# Substitutions in a minibinder against glutathione transferase

The target is a glutathione transferase from the BOP clade.

Target sequence: MAPAKVYGPVMSTNVLRILLCLEEVGAEYEVVPVDMSTGEHKRPPHTALNPFGQVPAFQDGDLTLFVESKHFDIAMSPIIFQCFIIPMFKGGATDMAVVNENIEKLKKALEVYEAQLSKSKYLAGDFISLADISHFPTIYYLLASAHASVLEAYPHAKAWVADIMRGQV

Starting minibinder sequence: PRFFILYLIAEYIFANSDDPEEAIRTMEEALDDAERRFPGDEDVRREIEKIRRILKTLRRAVRRQESQ

Modelled complex:
């Protein structure tokens, strides 16, 4: 089986996210760096993900879905840092002002997800894709936090979270 | 249980660094620290190994780009 080729800037968090997903399925991979010197900022990497078997349709939808997932990740990153990284590695106290501010941002992102997930079972359609699976690390820690109750206001997103967590066993 | 915090640390480091070799080295040091902090934890060991493979792949890509 030929290695999956992941195209993107080496420092891209989207590339890291894809590589984690490939590790979870035991796929072989290599990274082909993309030169962004023309002024283009962060772009989702172009991928040939042979283990998923959804190459043409998945690639057409990836750019839009990666942009929407940015809002979720922007909100979750400070929450995870405050609730897990600081206590676990730095020995400090959680800054609840930062957490509460980002919970409000997370609610805004969940409103968008709720609307989309009321129309389809998964973010890209009625089929699971990388757009859903790439949320697993941040969802895992949302559920492990004291703030999982934020999902109660978003029943389709809550069901989607439960489905993703079940499928990653 | 799964242990994804080290992966999320890697995302943080890479998002806040301009130097790929330094970011990779910093993350390798974080992995060494985590190995010392969680000895004998198989979930942690497994996640460290996955991230080490990722970092090895990224380092090869960086060096290939520099040699062109």
């Amino acid at each position: 089986m030929a290695p999956a080729k992941v195209y993107g800037p080496v420092m891209s968090t989207n590339v890291l996210r894809i590589l984690l997903c490939l590790e979870e399925v035991g796929a072989e991979y290599e990274v082909v760096p993309v030169d962004m010197s023309t002024g283009e900022h962060k772009r989702p990497p172009h991928t040939a993900l042979n283990p998923f078997g959804q190459v043409p349709a998945f690639q057409d939808g990836d750019l839009t879905l990666f942009v929407e997932s940015k809002h979720f990740d922007i909100a979750m990153s400070p929450i995870i840092f405050q609730c897990f990284i600081i206590p676990m590695f730095k020995g400090g106290a959680t800054d609840m002002a930062v957490v509460n501010e980002n919970i409000e941002k997370l609610k805004k992102a969940l409103e968008v997800y709720e609307a989309q997930l009321s129309k389809s079972k998964y973010l890209a359609g009625d089929f699971i894709s990388l757009a859903d699976i790439s949320h697993f690390p941040t969802i895992y820690y949302l559920l492990a936090s004291a703030h999982a109750s934020v999902l109660e206001a978003y029943p389709h997103a809550k069901a989607w979270v439960a489905d993703i967590m079940r499928g990653q066993v | 249980p799964r242990f994804f915090i080290l992966y999320l640390i890697a995302e943080y480091i890479f998002a806040n660094s301009d130097d790929p070799e330094e970011a990779i080295r910093t993350m390798e040091e974080a992995l060494d620290d985590a190995e010392r902090r969680f000895p004998g934890d198989e979930d942690v060991r497994r996640e460290i190994e996955k991230i080490r493979r990722i970092l090895k792949t990224l380092r090869r890509a960086v060096r290939r780009q520099e040699s062109q």

Every structure and outcome below reflects how a computational model sees the interface, and none was measured in a laboratory.

## Step 1

The binder receives leucine in place of Ala23, which touches target Met11, and tryptophan in place of Leu58, which rests against target Val10 and Leu19. The pair is predicted to be strongly deleterious. No reliable binding arrangement emerges, possibly because one or both larger side chains crowd the interface. The starting design remains the current lead.

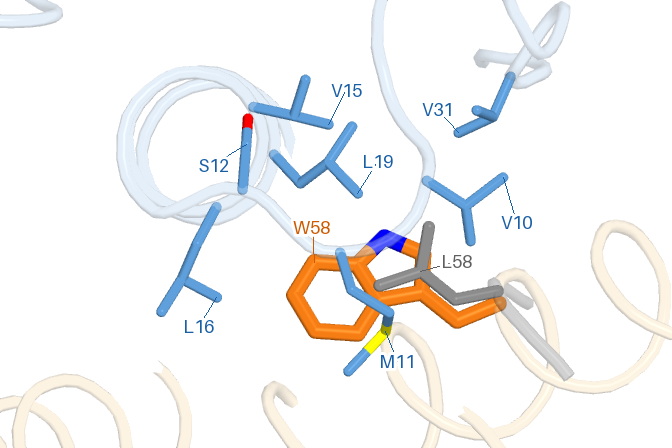
Tryptophan (orange) in place of Leu58 (gray), with target residues including Val10 and Leu19 in blue. In every panel, a dashed line is a polar contact in that particular model; only those that persist from model to model count as bonds in the text.

## Step 2

This step puts tryptophan in place of Glu11, phenylalanine in place of Arg37 and tyrosine in place of Ile54. The original residues respectively form a salt bridge with target Arg17, touch target Phe89, and lie against target Leu19 and Glu23. The variant is predicted to bind much more weakly. Its placement is uncertain, so excess aromatic bulk is only a possible cause.

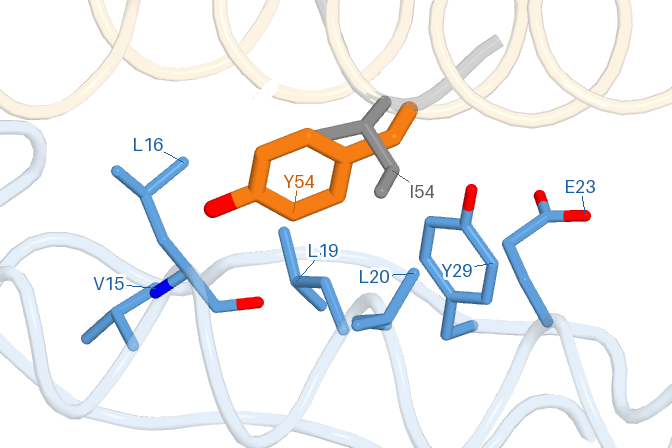
Tyrosine in place of Ile54, overlaid on the earlier design's pose near target Leu19 and Glu23.

## Step 3

The substitutions are arginine in place of Ser17, methionine in place of Phe38 and asparagine in place of Lys50. Ser17 grazes target Met11, Phe38 contacts target Met88 and Phe89, and Lys50 lies along target Glu23 while pairing with Glu24. A strongly deleterious effect is predicted. The binder cannot be positioned reliably, leaving no contacts to explain the loss.

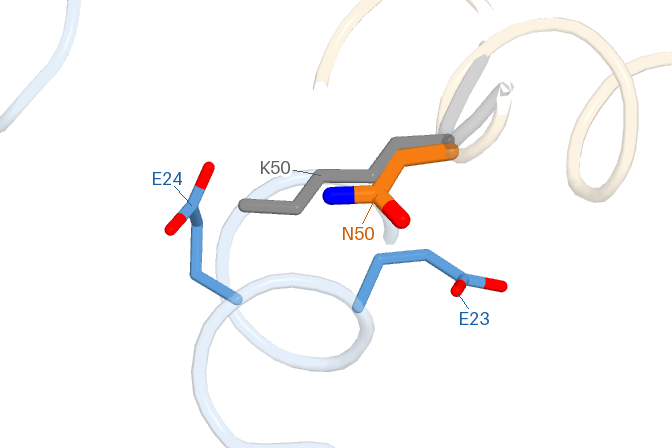
Asparagine in place of Lys50, beside target Glu23 and Glu24.

## Step 4

Asparagine in place of Lys50, the partner of target Glu24, now accompanies aspartate in place of Phe3, which touches target Met88. Binding is predicted to be weaker. Asn50 trades the salt bridge for a hydrogen bond. Asp3 gains a backbone hydrogen bond to target Tyr141, while binder Phe4 loses its own. An acidic side chain may suit this loop poorly, but neither substitution is isolated.

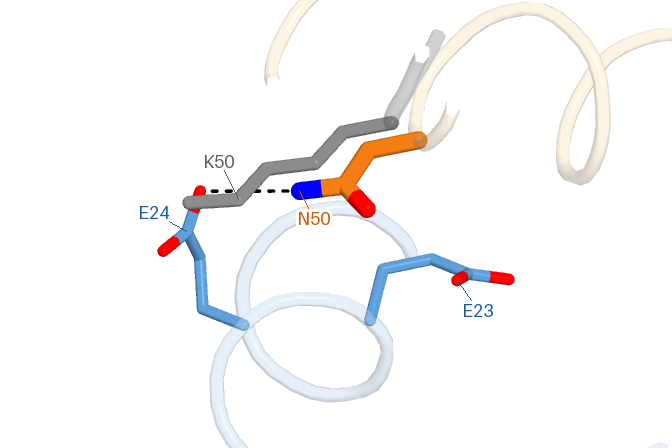
Asparagine in place of Lys50, with target Glu23 and Glu24.

## Step 5

The binder takes lysine in place of Phe3, asparagine in place of Leu8 and tyrosine in place of Ile9. Phe3 touches target Met88 from the opening loop; in the first helix, Leu8 meets target Ile80 and Tyr141, and Ile9 meets target Ile85. The combination is predicted to be strongly beneficial and becomes the current lead.

Lys3 makes a backbone hydrogen bond to target Tyr141. Asn8 still touches target Ile80 and hydrogen-bonds to the backbone of Pro137, while Tyr9 spans target Ile85 and Phe89. Nearby, binder Tyr7 gains a hydrogen bond to target Glu24, and binder Arg2 loses its contacts. A compact amide that satisfies the target backbone and a ring that covers more hydrophobic surface may both contribute.

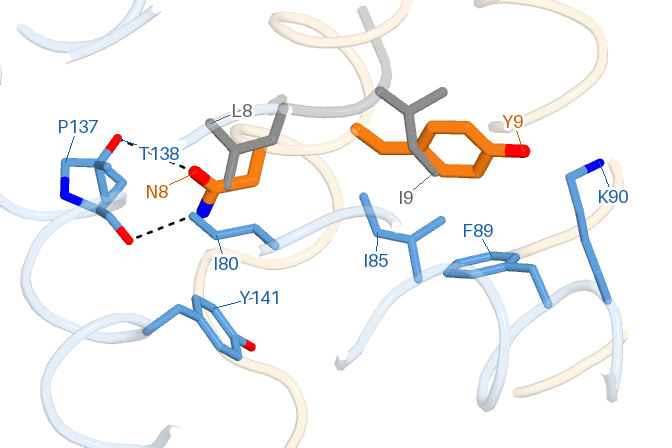
Asparagine in place of Leu8 and tyrosine in place of Ile9, near target Ile80, Ile85, Phe89 and Pro137.

## Step 6

Proline goes in place of Ile5, which contacts target Ile85, Met88 and Tyr141, and leucine in place of Gln65, which touches target Pro33. Much weaker binding is predicted than for the current lead. Both new residues keep those partners, but binder Phe4 moves from target Phe136, Pro137 and Tyr140 to Met88 and Phe89. Proline's constrained backbone may redirect the adjoining loop.

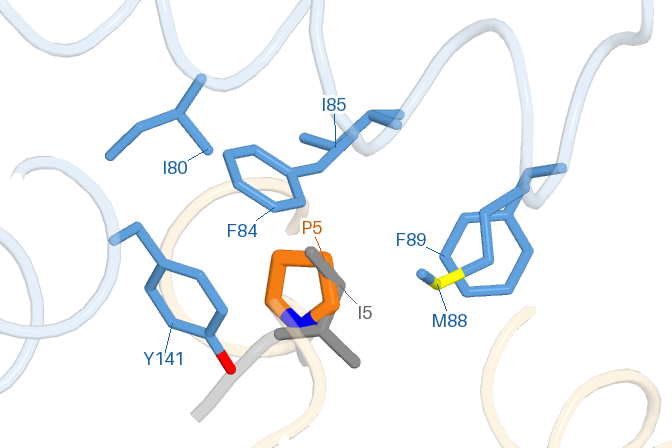
Proline in place of Ile5, among target Phe84, Ile85, Met88 and Tyr141.

## Step 7

This variant has leucine in place of Phe4, serine in place of Ala23 and lysine in place of Ala61. Phe4 sits against target Phe136, Pro137 and Tyr140, Ala23 against target Met11, and Ala61 against target Val31 and Pro33. The set is predicted to be strongly deleterious. Leu4 retains its neighbours, Ser23 only skims target Met11, and Lys61 hydrogen-bonds to the backbone of target Val31. Losing an aromatic ring and a small nonpolar contact may outweigh that bond.

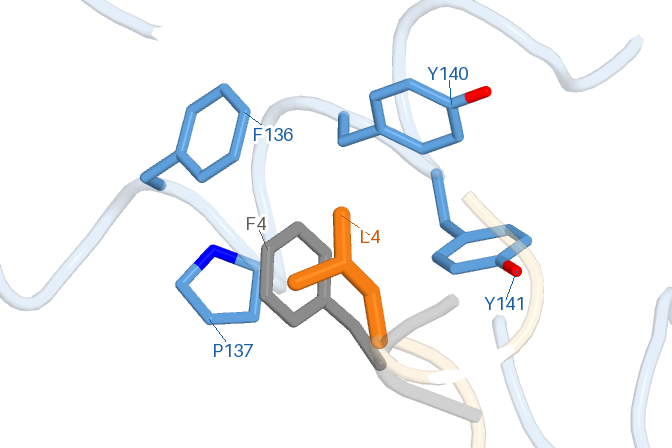
Leucine in place of Phe4, beside target Phe136, Pro137 and Tyr140.

## Step 8

The first helix receives isoleucine in place of Tyr7, valine in place of Ala10 and alanine in place of Phe14. Tyr7 contacts target Leu20 and Pro137 and hydrogen-bonds to Glu24; Ala10 grazes target Leu16; Phe14 covers target Met11 and Leu16. The result is predicted to bind more weakly. Val10 reaches target Leu16, but Ala14 loses it and Ile7 cannot make the hydrogen bond. Valine probably fails to compensate for the missing aromatic side chains.

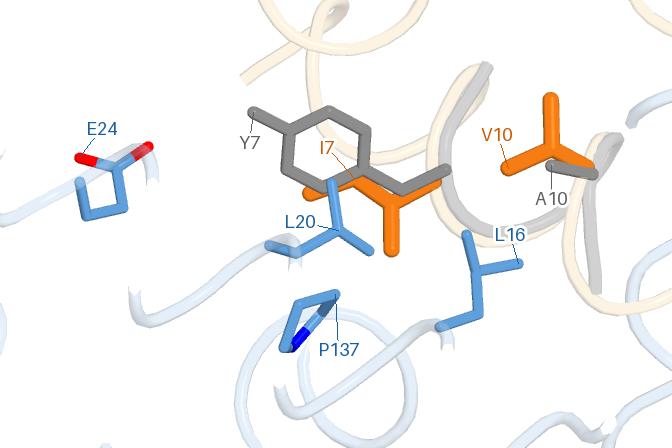
Isoleucine in place of Tyr7 and valine in place of Ala10, near target Leu16, Leu20 and Glu24.

## Step 9

Lysine is introduced in place of Pro20, which touches target Met11, and isoleucine in place of Arg53, which forms a salt bridge with target Glu23. The effect is predicted to be neutral, and the current lead stays. Lys20 maintains contact, whereas Ile53 sits almost clear of the target. A salt bridge gained between binder Glu11 and target Arg17 may offset the lost one.

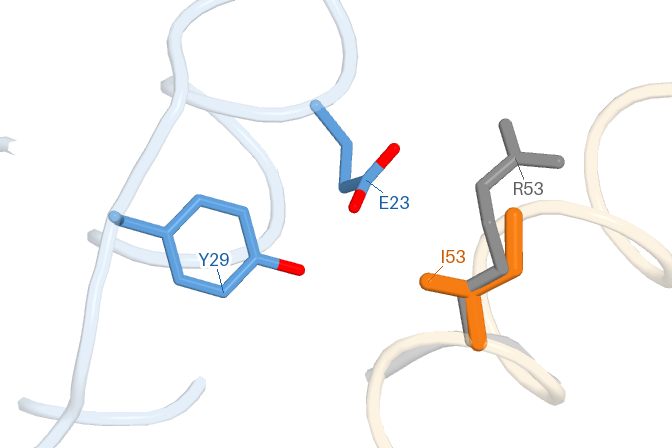
Isoleucine in place of Arg53, near target Glu23 and Tyr29.

## Step 10

This step puts serine in place of Asp19, a loop residue grazing target Met11, and methionine in place of Ala61, which meets target Val31 and Pro33. The variant is predicted to bind more tightly and becomes the current lead. Both positions keep the same partners. Elsewhere, binder Lys3 gains contact with target Tyr140 and a hydrogen bond to target Gln168, while binder Leu58 leaves target Leu19. A subtle repositioning may be responsible, since the local contacts do not explain the gain.

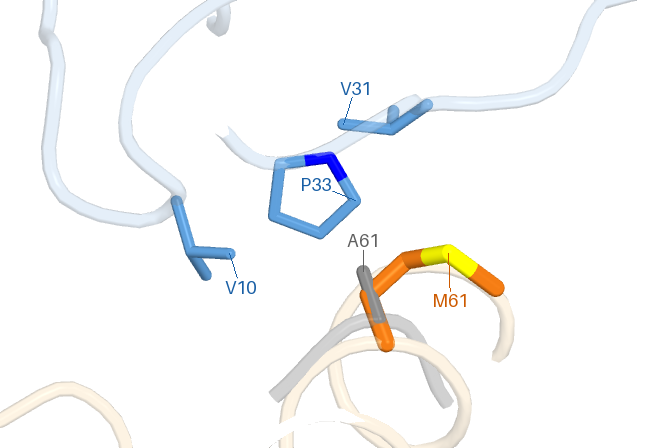
Methionine in place of Ala61, beside target Val10, Val31 and Pro33.

## Step 11

The substitutions are arginine in place of Asn8, which touches target Ile80 and bonds to the backbone of Pro137, and tyrosine in place of Thr57, which lies on target Tyr29 and Val31. Together they are predicted to be strongly deleterious. Arg8 hydrogen-bonds to target Thr138 instead, Tyr57 bonds to the backbone of target Val31, and binder Tyr7 loses target Pro137. The larger side chains may disturb the fit despite their new bonds.

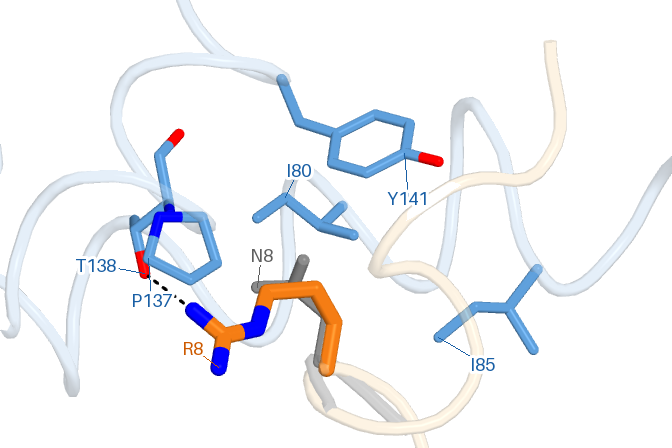
Arginine in place of Asn8, among target Ile80, Pro137, Thr138 and Tyr141.

## Step 12

The third helix takes alanine in place of Lys50, serine in place of Thr57 and alanine in place of Met61. Their respective target partners are Glu23 and Glu24, Tyr29 and Val31, and Val31 and Pro33. The change is predicted to be neutral and is not carried forward. Ala50 loses the salt bridge, Ser57 keeps only target Tyr29, and Ala61 retains its neighbours. Binder Glu11 pairs with target Arg17 and binder Leu58 reaches target Val31, perhaps compensating. Neither Lys50 nor Met61 appears essential here.

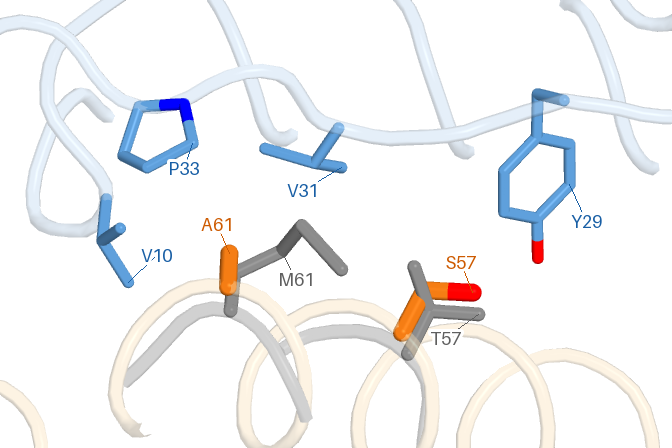
Alanine in place of Met61 and serine in place of Thr57, near target Tyr29, Val31 and Pro33.

## Step 13

The binder receives methionine in place of Ala10, alanine in place of Ser17 and serine in place of Ala34. The first two original residues graze target Leu16 and Met11, respectively, and Ala34 rests on target Phe89. Weaker binding is predicted. Met10 settles against target Leu16, Ala17 remains peripheral, and Ser34 scarcely reaches target Phe89. Binder Leu58 also loses target Val10. Bulk at position 10 or polarity at position 34 could be responsible.

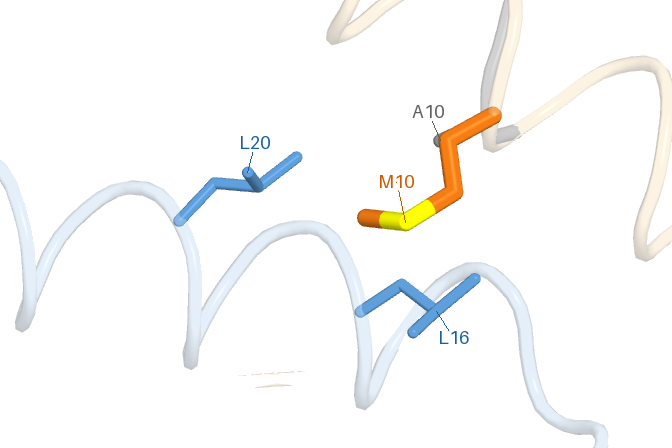
Methionine in place of Ala10, beside target Leu16 and Leu20.

## Step 14

Glycine goes in place of Ala15, which skims target Thr13, and serine in place of Thr57, which contacts target Tyr29 and Val31. This pair is predicted to be neutral, leaving the current lead unchanged. Gly15 stays marginal, Ser57 largely withdraws, and binder Met61 reaches target Val10. Threonine's packing seems to contribute little.

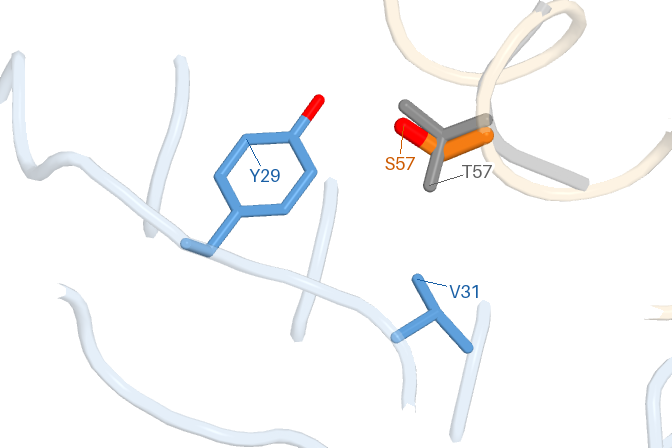
Serine in place of Thr57, near target Tyr29 and Val31.

## Step 15

This variant carries tryptophan in place of Phe4, tyrosine in place of Ile5 and leucine in place of Tyr12. Phe4 contacts target Phe136, Pro137 and Tyr140; Ile5 contacts target Ile85, Met88 and Tyr141; Tyr12 touches target Phe81. Binding is predicted to be much weaker. All those contacts persist, with Trp4 adding target Glu24 and Tyr141, and Tyr5 adding target Phe89, which binder Ala34 loses. The contacts do not clearly explain the drop, although the larger rings may strain the fit.

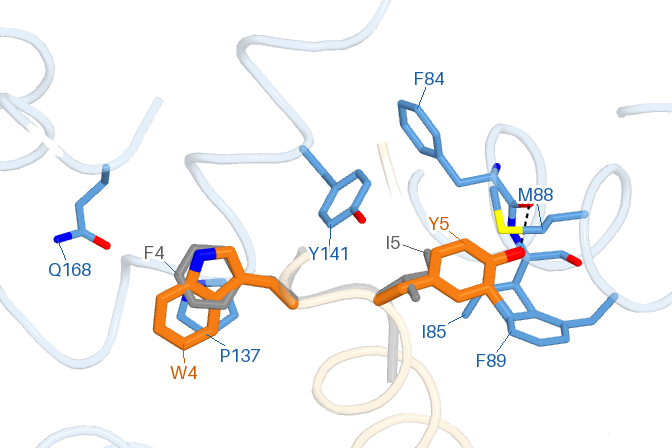
Tryptophan in place of Phe4 and tyrosine in place of Ile5, near target Met88, Phe89, Pro137 and Tyr141.

## Step 16

Methionine in place of Ala10 now joins lysine in place of Arg37 and glutamate in place of Lys50. Ala10 grazes target Leu16, Arg37 lies against target Phe89 and bonds to its backbone, and Lys50 pairs with target Glu24. The combination is predicted to be deleterious. Met10 reaches target Leu16 and Leu20, Lys37 keeps only the hydrogen bond, and Glu50 brings negative charge close to target Glu24. Repulsion is a plausible cause, as is bulk at position 10.

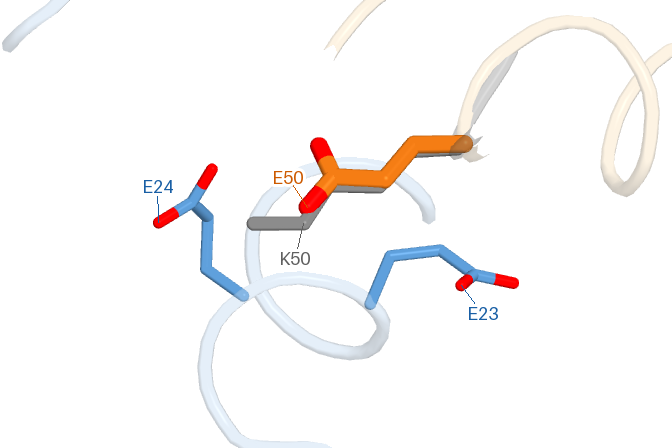
Glutamate in place of Lys50, beside target Glu23 and Glu24.

## Step 17

The binder takes arginine in place of Lys3, leucine in place of Ile5 and lysine in place of Glu11. Lys3 engages target Tyr140, Tyr141 and Gln168; Ile5 touches target Ile85, Met88 and Tyr141; Glu11 lies against target Arg17, near Asp73. The variant is predicted to bind much more weakly. Lys11 forms a salt bridge with target Asp73 and a hydrogen bond to Thr138, but Arg3 loses target Tyr140 and Gln168, and Leu5 exchanges target Ile85 for Phe84 and Phe89. These shifts, or positive charge beside target Arg17, may outweigh the new bonds.

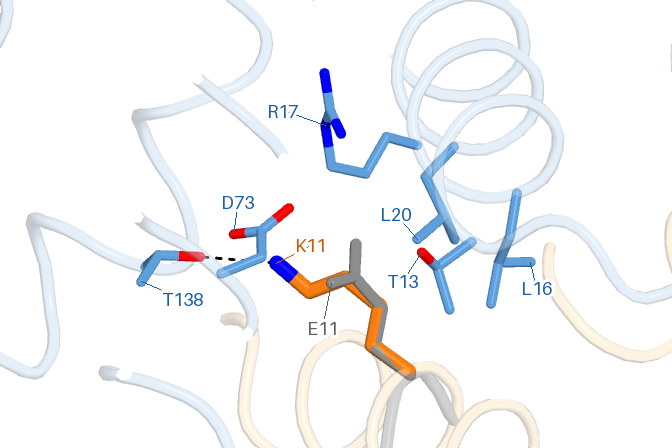
Lysine in place of Glu11, among target Arg17, Asp73 and Thr138.

## The final design and what the target favors

The best design comes from step 10 and is predicted, with a confidently modelled interface, to bind much more tightly than the start. Its new residues are Lys3, Asn8, Tyr9, Ser19 and Met61.

Final sequence: PRKFILYNYAEYIFANSDSPEEAIRTMEEALDDAERRFPGDEDVRREIEKIRRILKTLRRMVRRQESQ

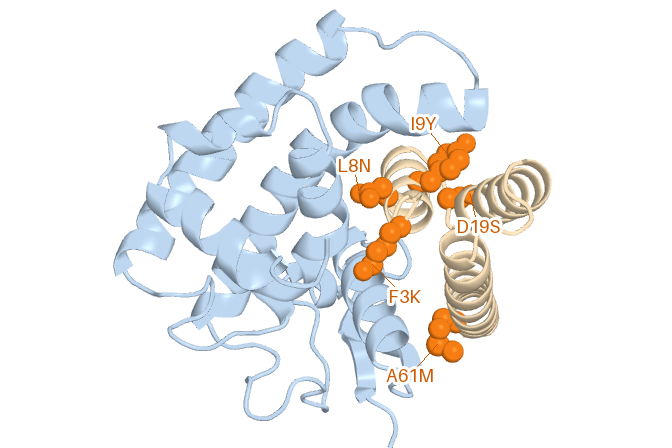
The final complex, with the target pale blue, the binder pale orange and side chains that differ from the start as orange spheres.

The predictions favor an interface carried by the binder's opening loop and first helix, although every preference is inferred from grouped substitutions. Phe4 supplies a moderately sized ring against target Phe136, Pro137 and Tyr140, and Ile5 a branched hydrophobic side chain against target Ile85, Met88 and Tyr141. Around them, the favored arrangement has Lys3 reaching target Gln168, Tyr7 bonding to target Glu24, a compact Asn8 bonding to the backbone of target Pro137, and Tyr9 covering target Ile85 and Phe89.

The third helix appears more tolerant, accepting smaller residues at binder positions 50, 53, 57 and 61 in some combinations. The predictions favor keeping alanine at binder positions 10, 23 and 34. They disfavor variants with proline at position 5, acidic residues at 3 or 50, arginine at 8, or larger aromatic side chains at 4, 5, 54 and 58. Overall, they favor side chains that fit the available space over bulk that merely adds contacts.